The target was a LutC/YkgG family protein from an uncultured Draconibacterium sp., possibly a single domain of it.

Target sequence: MASAREEILKRLENAVHPEPEMPDFDAPVYHAIDKALDLTFKANLEAVNGSVYICKSQQELIEKLRTHLENIADSAIFCAEEKLQNLLTQSNIKHQNYHEEATTMEVGITSCEFLIAHTGSVMVSSAMEGGRQMSVYPPQHVVIAQQEQLVDYLGTAYDKIQQKYIDQLPSQITLVTGPSRTADIEKTLVMGAHGPRELHVFLY

Starting minibinder: GLILTFHVPFSADGEPPEIVLDSSPLKLVLRIEVEEVGDRILPSGTLFARHPGRIRILSEEVEVDRADRDISVTYTFLIEDN

Folding the sequences together gives this model.
Amino acid sequence: MASAREEILKRLENAVHPEPEMPDFDAPVYHAIDKALDLTFKANLEAVNGSVYICKSQQELIEKLRTHLENIADSAIFCAEEKLQNLLTQSNIKHQNYHEEATTMEVGITSCEFLIAHTGSVMVSSAMEGGRQMSVYPPQHVVIAQQEQLVDYLGTAYDKIQQKYIDQLPSQITLVTGPSRTADIEKTLVMGAHGPRELHVFLY
Amino acid sequence: GLILTFHVPFSADGEPPEIVLDSSPLKLVLRIEVEEVGDRILPSGTLFARHPGRIRILSEEVEVDRADRDISVTYTFLIEDN
């Protein structure tokens, strides 16, 4: 029996060589959204083992976030964005300010560019201070987002980020459609390319 | 150019995912398929695109948890305008 690597390489070769029928690019490709965007986002992200906390106010978000973090050492909770650092400090949520040499993070707290209801996705970009490092390196990624950042489809988010950064688009955009689902025993070591094992979105 | 990364977790027991970005003139359809050979789970992706510029696949990273039958694929694309 061929090795898994040999079979993967054969499939990649065949995917390049065979030319499957193109989708109809003029036809609608999305399922319609018939629920509120926040409920749609929550359902879709939780279907892939993410967690969404829909809060009615910033105060409720802070209370839920504090409870969520209560058993995690303050020294292992990191945030790089100044606006978020100020919010956490004003709310008496102890944390560490991120710097590029940090390597012992258990929780990375970030904002996001957009939340996409249709796919249950979080969009982050290179324009966010420390956003890539904190959305990738720690085993838990905590996202603080506002209802205004919800959009229906990925194309909507892509259009809006181009409008937001019309003078200089971010060089990198990452679409995170859930926490890492895989637990390879040989790869359970700290920090890999596979992203956080937990994704928690606090939405107000 | 823009580097666009998609991290896509899913179950081998469900329908393979399809990710659509529709933002005229750019349209991307990432279709993921799963083949099982013996006890191996072999996911792969095909990108269909309409773009006035150029799109290159920079990387594909695949992680498979055979015990839980969970899959995570990460695709990174470079999008260049003309």

All structures and binding effects described here were predicted by computation, and none was measured in a laboratory.

## Variant 1: I3V/L21I/T46S

Binder I3, in the first strand, formed backbone hydrogen bonds with target S171 and I173 and rested against Q172. Binder L21 lay against target L154 and Y158, while T46 only grazed A15 and P20.

The changes left the binder's predicted hold on the target far looser, and the starting design remained the baseline. No reliable bound structure emerged, so there were no new contacts to inspect. Shortening I3 or moving the branch point of L21 may have spoiled a close fit, but neither was tested alone.

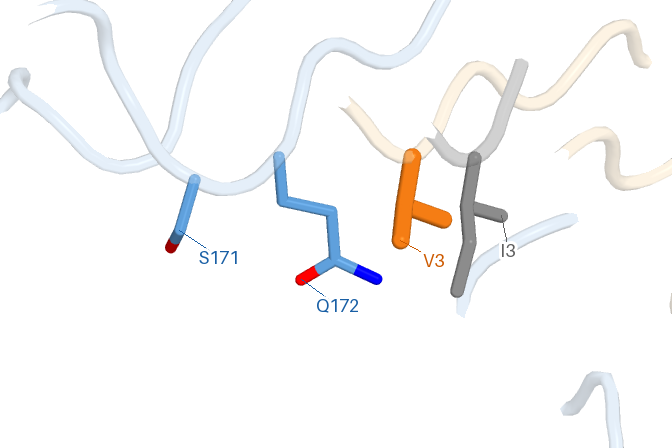
I3V near target S171 and Q172, with the old side chain in gray, the new one in orange and target residues in blue. The close-ups each come from a single predicted structure, whose polar contacts are dashed; some don't hold up in repeat predictions, and the text doesn't count them.

## Variant 2: L42F/V62D

Binder L42, in the fourth strand, brushed target R11. V62, in the fifth, had no lasting contact with the target.

The takeaway was that predicted binding improved, and L42F/V62D became the baseline. F42 settled against I8 on the target's N-terminal helix, while D62 stayed out of contact. The larger ring plausibly reached a hydrophobic surface that leucine had missed, although the two changes were not separated. The gain came despite binder F6 losing contact with target L154, and binder F10 and V20 losing backbone hydrogen bonds to R181 and Y30, respectively.

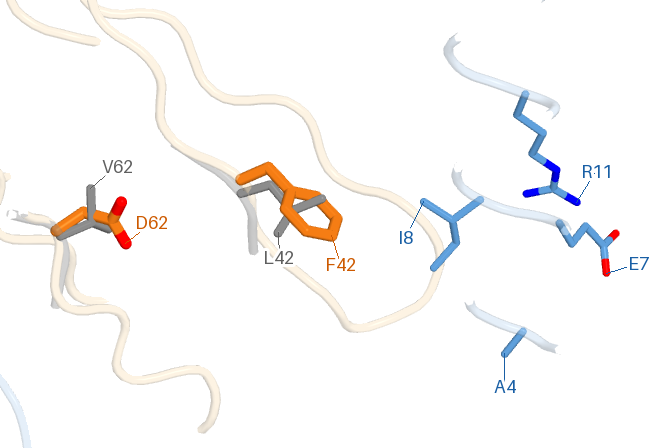
L42F/V62D, shown with target A4, E7, I8 and R11.

## Variant 3: S23R/D65S

Binder S23, in a loop, sat against target Y158 and hydrogen-bonded to D159. Binder D65 touched target T182 and A183, with a hydrogen bond to the A183 backbone.

With this variant, predicted affinity fell far below the baseline, and both changes were dropped. The complex could not be modelled with confidence. Arginine might seem a natural partner for D159, but it may have been too long for the space serine occupied. Removing the D65 carboxylate could equally have been responsible.

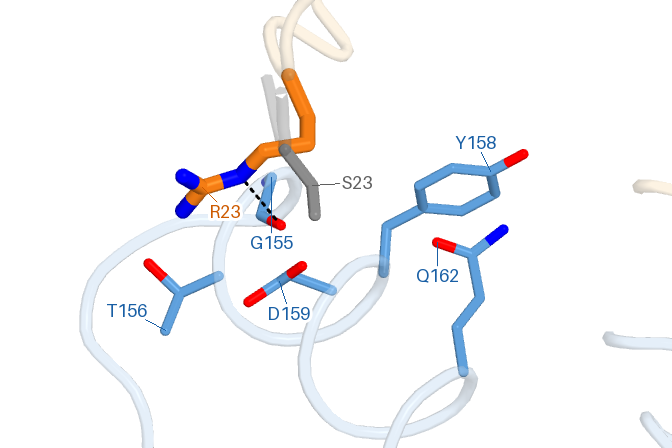
S23R beside target G155, T156, Y158, D159 and Q162.

## Variant 4: L21M/R31L

Binder L21, in the second strand, leaned on target L154 and Y158. R31, in the third, was only lightly in touch with target E21 and P23.

The modelled grip stayed about as it was, and the baseline was kept. M21 preserved both leucine contacts, suggesting that a flexible hydrophobic side chain could serve here, and L31 met target P20. Binder V20 and D22 gained contact with target Y30, but the hydrogen bonds from binder S23 to D159 and K27 to F25 disappeared, as did the contact between binder F48 and F25. Gains and losses may have cancelled.

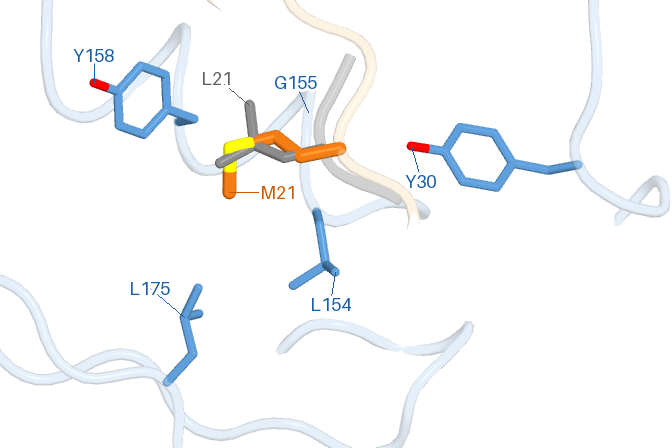
L21M among target Y30, L154, G155, Y158 and L175.

## Variant 5: V37F/E63N

Binder V37 skimmed target R11. Binder E63, in the fifth strand, lay against target T182 and H194 and hydrogen-bonded to both.

Here computed binding deteriorated, so neither change was retained. F37 reached target I8, and N63 still touched T182 and H194 but formed neither hydrogen bond. The shorter, neutral amide was probably a poorer partner for these polar residues, though a cost from the new ring could not be excluded.

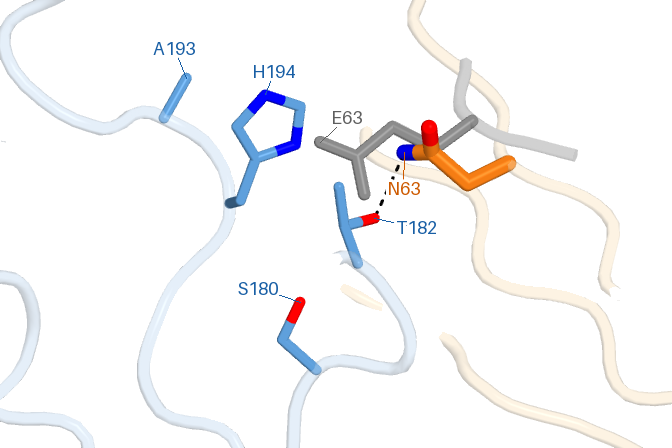
E63N with target S180, T182, A193 and H194.

## Variant 6: V20Q/K27P

Binder V20 made slight contact with target L154. K27, in the binder's third strand, rested on target F25 and hydrogen-bonded to its backbone.

Expected affinity decreased sharply, and the baseline stood. Q20 touched target V29, while P27 stayed against F25 without the hydrogen bond. Binder F48 also lost F25, and binder L2 lost Q172. Proline has no hydrogen-bond donor and fits strands poorly, so it may have disturbed this part of the sheet. Replacing the strand-friendly V20 with a polar residue may have contributed.

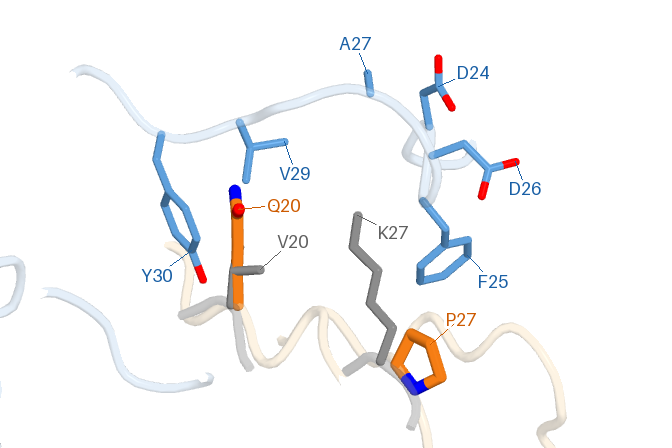
V20Q/K27P near target D24, F25, D26, A27, V29 and Y30.

## Variant 7: L26Q/E35R

Binder L26, in a loop, sat against the ring of target Y158. E35, in the third strand, just reached target L12.

The pair left the predicted hold much weaker and was discarded. Q26 still touched Y158, and R35 hydrogen-bonded to target H17, but binder S23 came away from Y158 and F48 from F25. Glutamine was probably a poorer cover for the aromatic ring than leucine. The charge reversal may also have been unfavorable near target R11, with which E35 had formed a salt bridge in the starting design.

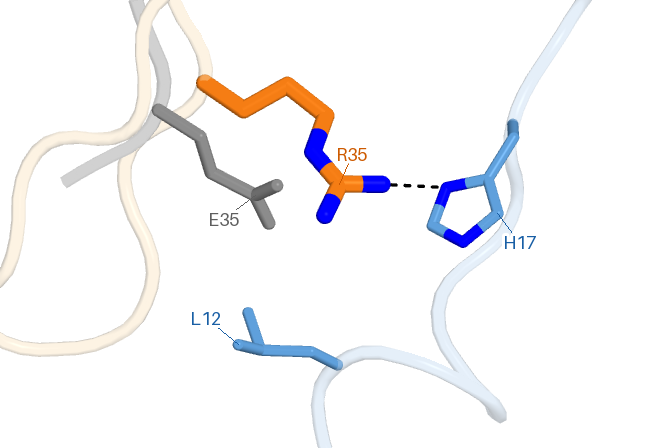
E35R beside target L12 and H17.

## Variant 8: L2F/I19N/R40Q

Binder L2 nestled against target Y158, Q172 and I173. Binder I19 had marginal contact with target T119 and L154, as did R40 with I8.

The upshot was a large decline in predicted binding, with no update to the baseline. F2 kept Y158 and I173 but exchanged Q172 for L169 and S171. N19 grazed target T177, and Q40 made no persistent contact. Binder F10 and V20 regained contact with R181 and Y30, respectively, while F48 lost F25. These shifts did not clearly explain the decline; putting polar asparagine in place of a hydrophobic strand residue may have unsettled the binder itself.

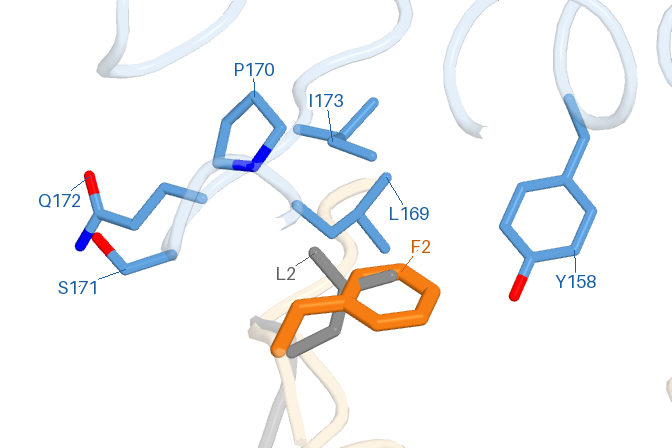
L2F with target Y158, L169, P170, S171, Q172 and I173.

## Variant 9: F6N/R31K

Binder F6, in the first strand, lay against target L175. Binder R31 brushed target E21 and P23.

Modelled affinity decreased relative to the baseline, and the variant was set aside. N6 still touched L175, while K31 met P20 and P23 and hydrogen-bonded to the E21 backbone. Smaller gains appeared at binder L4, T5 and V20, but L2 lost target Q172 and E63 lost its hydrogen bond to H194. The likeliest cost, though not isolated, was trading an aromatic ring for a small polar amide beside a target leucine.

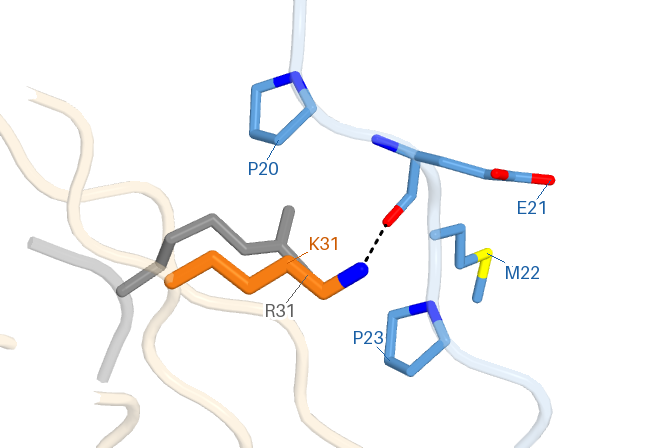
R31K along target P20, E21, M22 and P23.

## Variant 10: D22R/L26Y/A49F

Binder D22 was in faint contact with target G155, and A49 with F25. Binder L26 rested on target Y158.

These changes left the computed hold far looser, and none was carried forward. The prediction gave no dependable placement for the binder. All three side chains had grown, so crowding was plausible. Both replacements of L26 had now appeared in poorly scoring variants, but always alongside other changes.

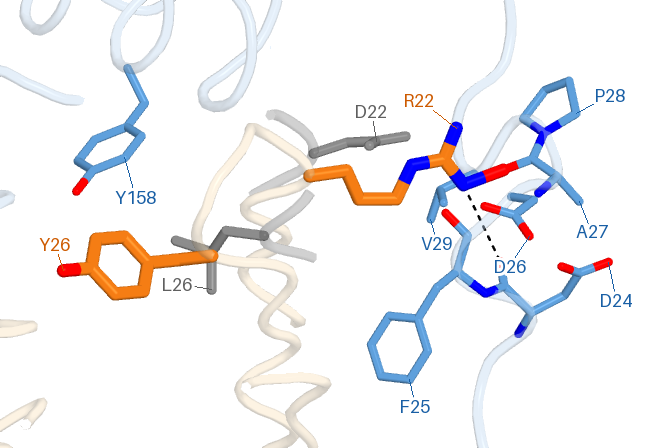
D22R/L26Y near target D24, F25, D26, A27, P28, V29 and Y158.

## Variant 11: H7R/S44R/F48W

Binder H7 paired through its backbone with target L175 and T177 and touched V176. Binder S44 had no regular target contact, while F48 covered the target loop at P20, M22, P23 and F25.

The takeaway was better predicted binding, and all three changes entered the baseline. R7 kept the strand pairing and the V176 contact, added T174, and hydrogen-bonded to the backbone of target S135. W48 lay against M22, P23 and F25, while R44 came close to the like-charged target R11. Arginine's reach at position 7 and the broader ring at 48 were plausible benefits, perhaps outweighing some repulsion at 44, but their shares were unresolved.

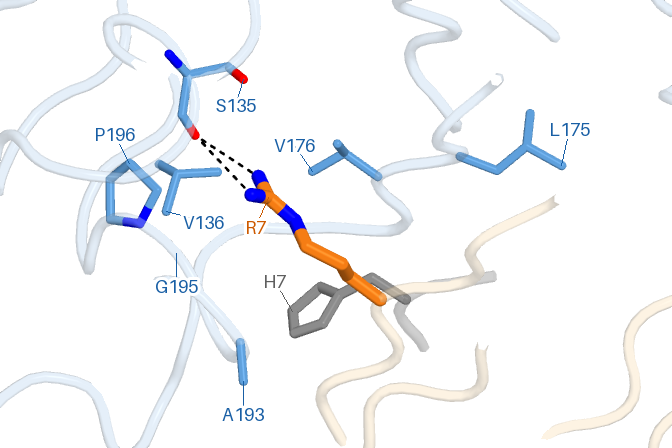
H7R with target S135, V136, L175, V176, A193, G195 and P196.

## Variant 12: T5H/S11D/S59E

Binder T5 formed backbone hydrogen bonds with target I173 and L175 and sat against T174. Binder S11 and S59 grazed target R181 and R5, respectively.

Predicted affinity dropped steeply, and the baseline was unchanged. H5 preserved the threonine contacts and added a hydrogen bond to target Q172. Neither new acid formed a salt bridge: D11 remained at the fringe of R181, and E59 had no stable contact. The contacts did not account for the loss, although histidine may have fitted the paired strands less well than compact, β-branched threonine.

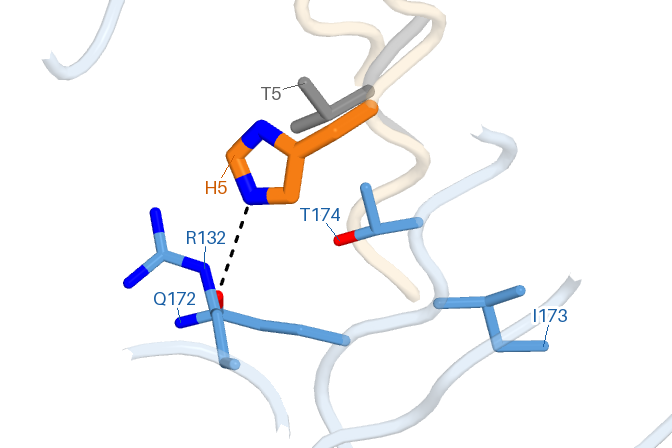
T5H beside target R132, Q172, I173 and T174.

## Variant 13: A49G/E61Q

Binder A49, in the fourth strand, was at the edge of target F25. E61, in the fifth, rested against target A193.

The expected hold remained about the same, so the baseline stayed. G49 still skimmed F25, Q61 only brushed A193 and H194, and binder R44 gained contact with target H17. Neither the alanine methyl group nor the glutamate charge appeared essential.

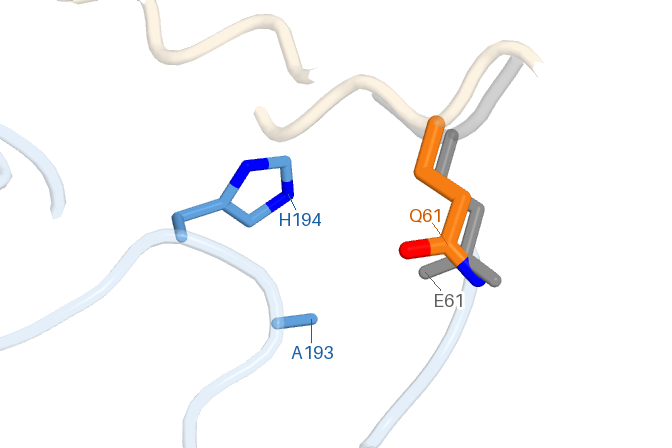
E61Q near target A193 and H194.

## Variant 14: T5Y/I57M

Binder T5 was paired with target I173 and L175 and touched T174. Binder I57, in the fifth strand, lay against L9 and L12 of the target's N-terminal helix.

In this case computed binding deteriorated greatly, and both changes were rejected. Y5 kept the pairing and added target R132 and Q172, whereas M57 lost steady contact with the helix. Despite scattered gains elsewhere, binder R7 lost T174 and its hydrogen bond to S135, and P9 lost target P179. A ring at position 5 may have crowded the paired strands, which would also fit T5H, but the lost isoleucine contacts offered another explanation.

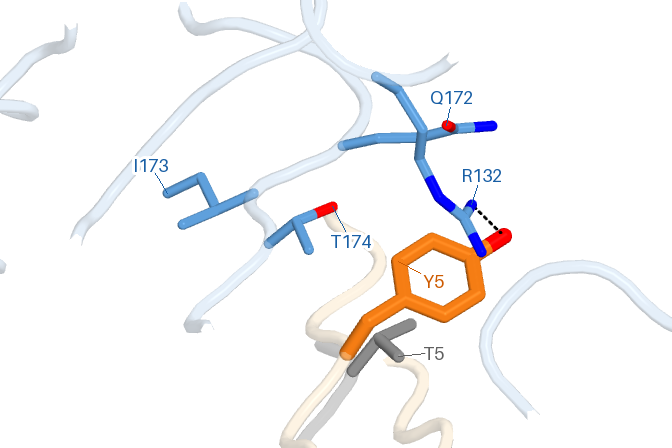
T5Y beside target R132, Q172, I173 and T174.

## Variant 15: P9S/S24D

Binder P9, in the first strand, lay along target T177, G178, P179 and R181. Binder S24, in a loop, made no consistent target contact.

Predicted affinity increased relative to the baseline, and both changes were kept. S9 formed a backbone hydrogen bond with T177, hydrogen-bonded to the P179 backbone and stayed against G178 and R181. D24 remained out of contact. Binder V29 lost target F25, and binder T74 lost its hydrogen bond to A193. Serine has the backbone NH that proline lacks, so extended strand pairing was the likely benefit, although S24D was not tested separately.

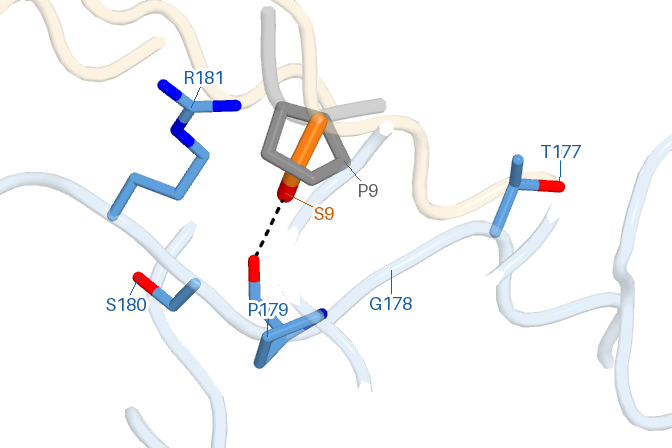
P9S along target T177, G178, P179, S180 and R181.

## Final design and what the predictions favored

The best design carried H7R/P9S/S24D/L42F/S44R/F48W/V62D. It was predicted to bind far better than the start, with a confidently modelled interface.

Final sequence: GLILTFRVSFSADGEPPEIVLDSDPLKLVLRIEVEEVGDRIFPRGTLWARHPGRIRILSEEDEVDRADRDISVTYTFLIEDN

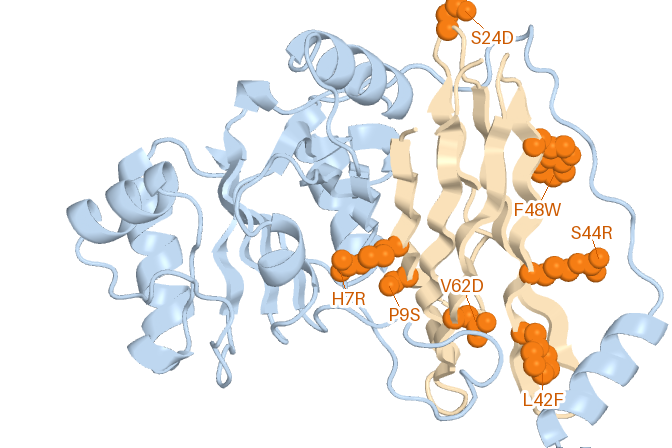
The whole final complex, with the target in pale blue, the binder in pale orange and side chains that differ from the start as orange spheres.

The predictions favored a binder strand paired with target S171 to T177 through binder positions 3, 5, 7 and 9. Along it, they favored compact threonine at 5, a long hydrogen-bond donor at 7 reaching target S135, and a small residue with a free backbone NH at 9.

Hydrophobic side chains suited the flanking surfaces: binder L2, L21 and L26 around target Y158, L4 at I173, F6 at L175, and V20 at V29 and Y30. Methionine seemed tolerable at 21. Aromatic rings suited position 42, against target I8 and L12, and position 48, over the loop from P20 to F25.

The favored polar contacts joined binder S23 to target D159, K27 to the F25 backbone, E35 and R44 to H17, and E63 to T182. Salt bridges linked binder R50 to target D26 and binder D70 to target R181.

The predictions argued against rings at position 5, proline at 27, polar replacements at 6, 19 or 26, bulky residues at 22 or 23, and shortening the acids at 63 and 65. Because every variant combined changes, these preferences remained inferences, and added contacts alone did not ensure better predicted binding.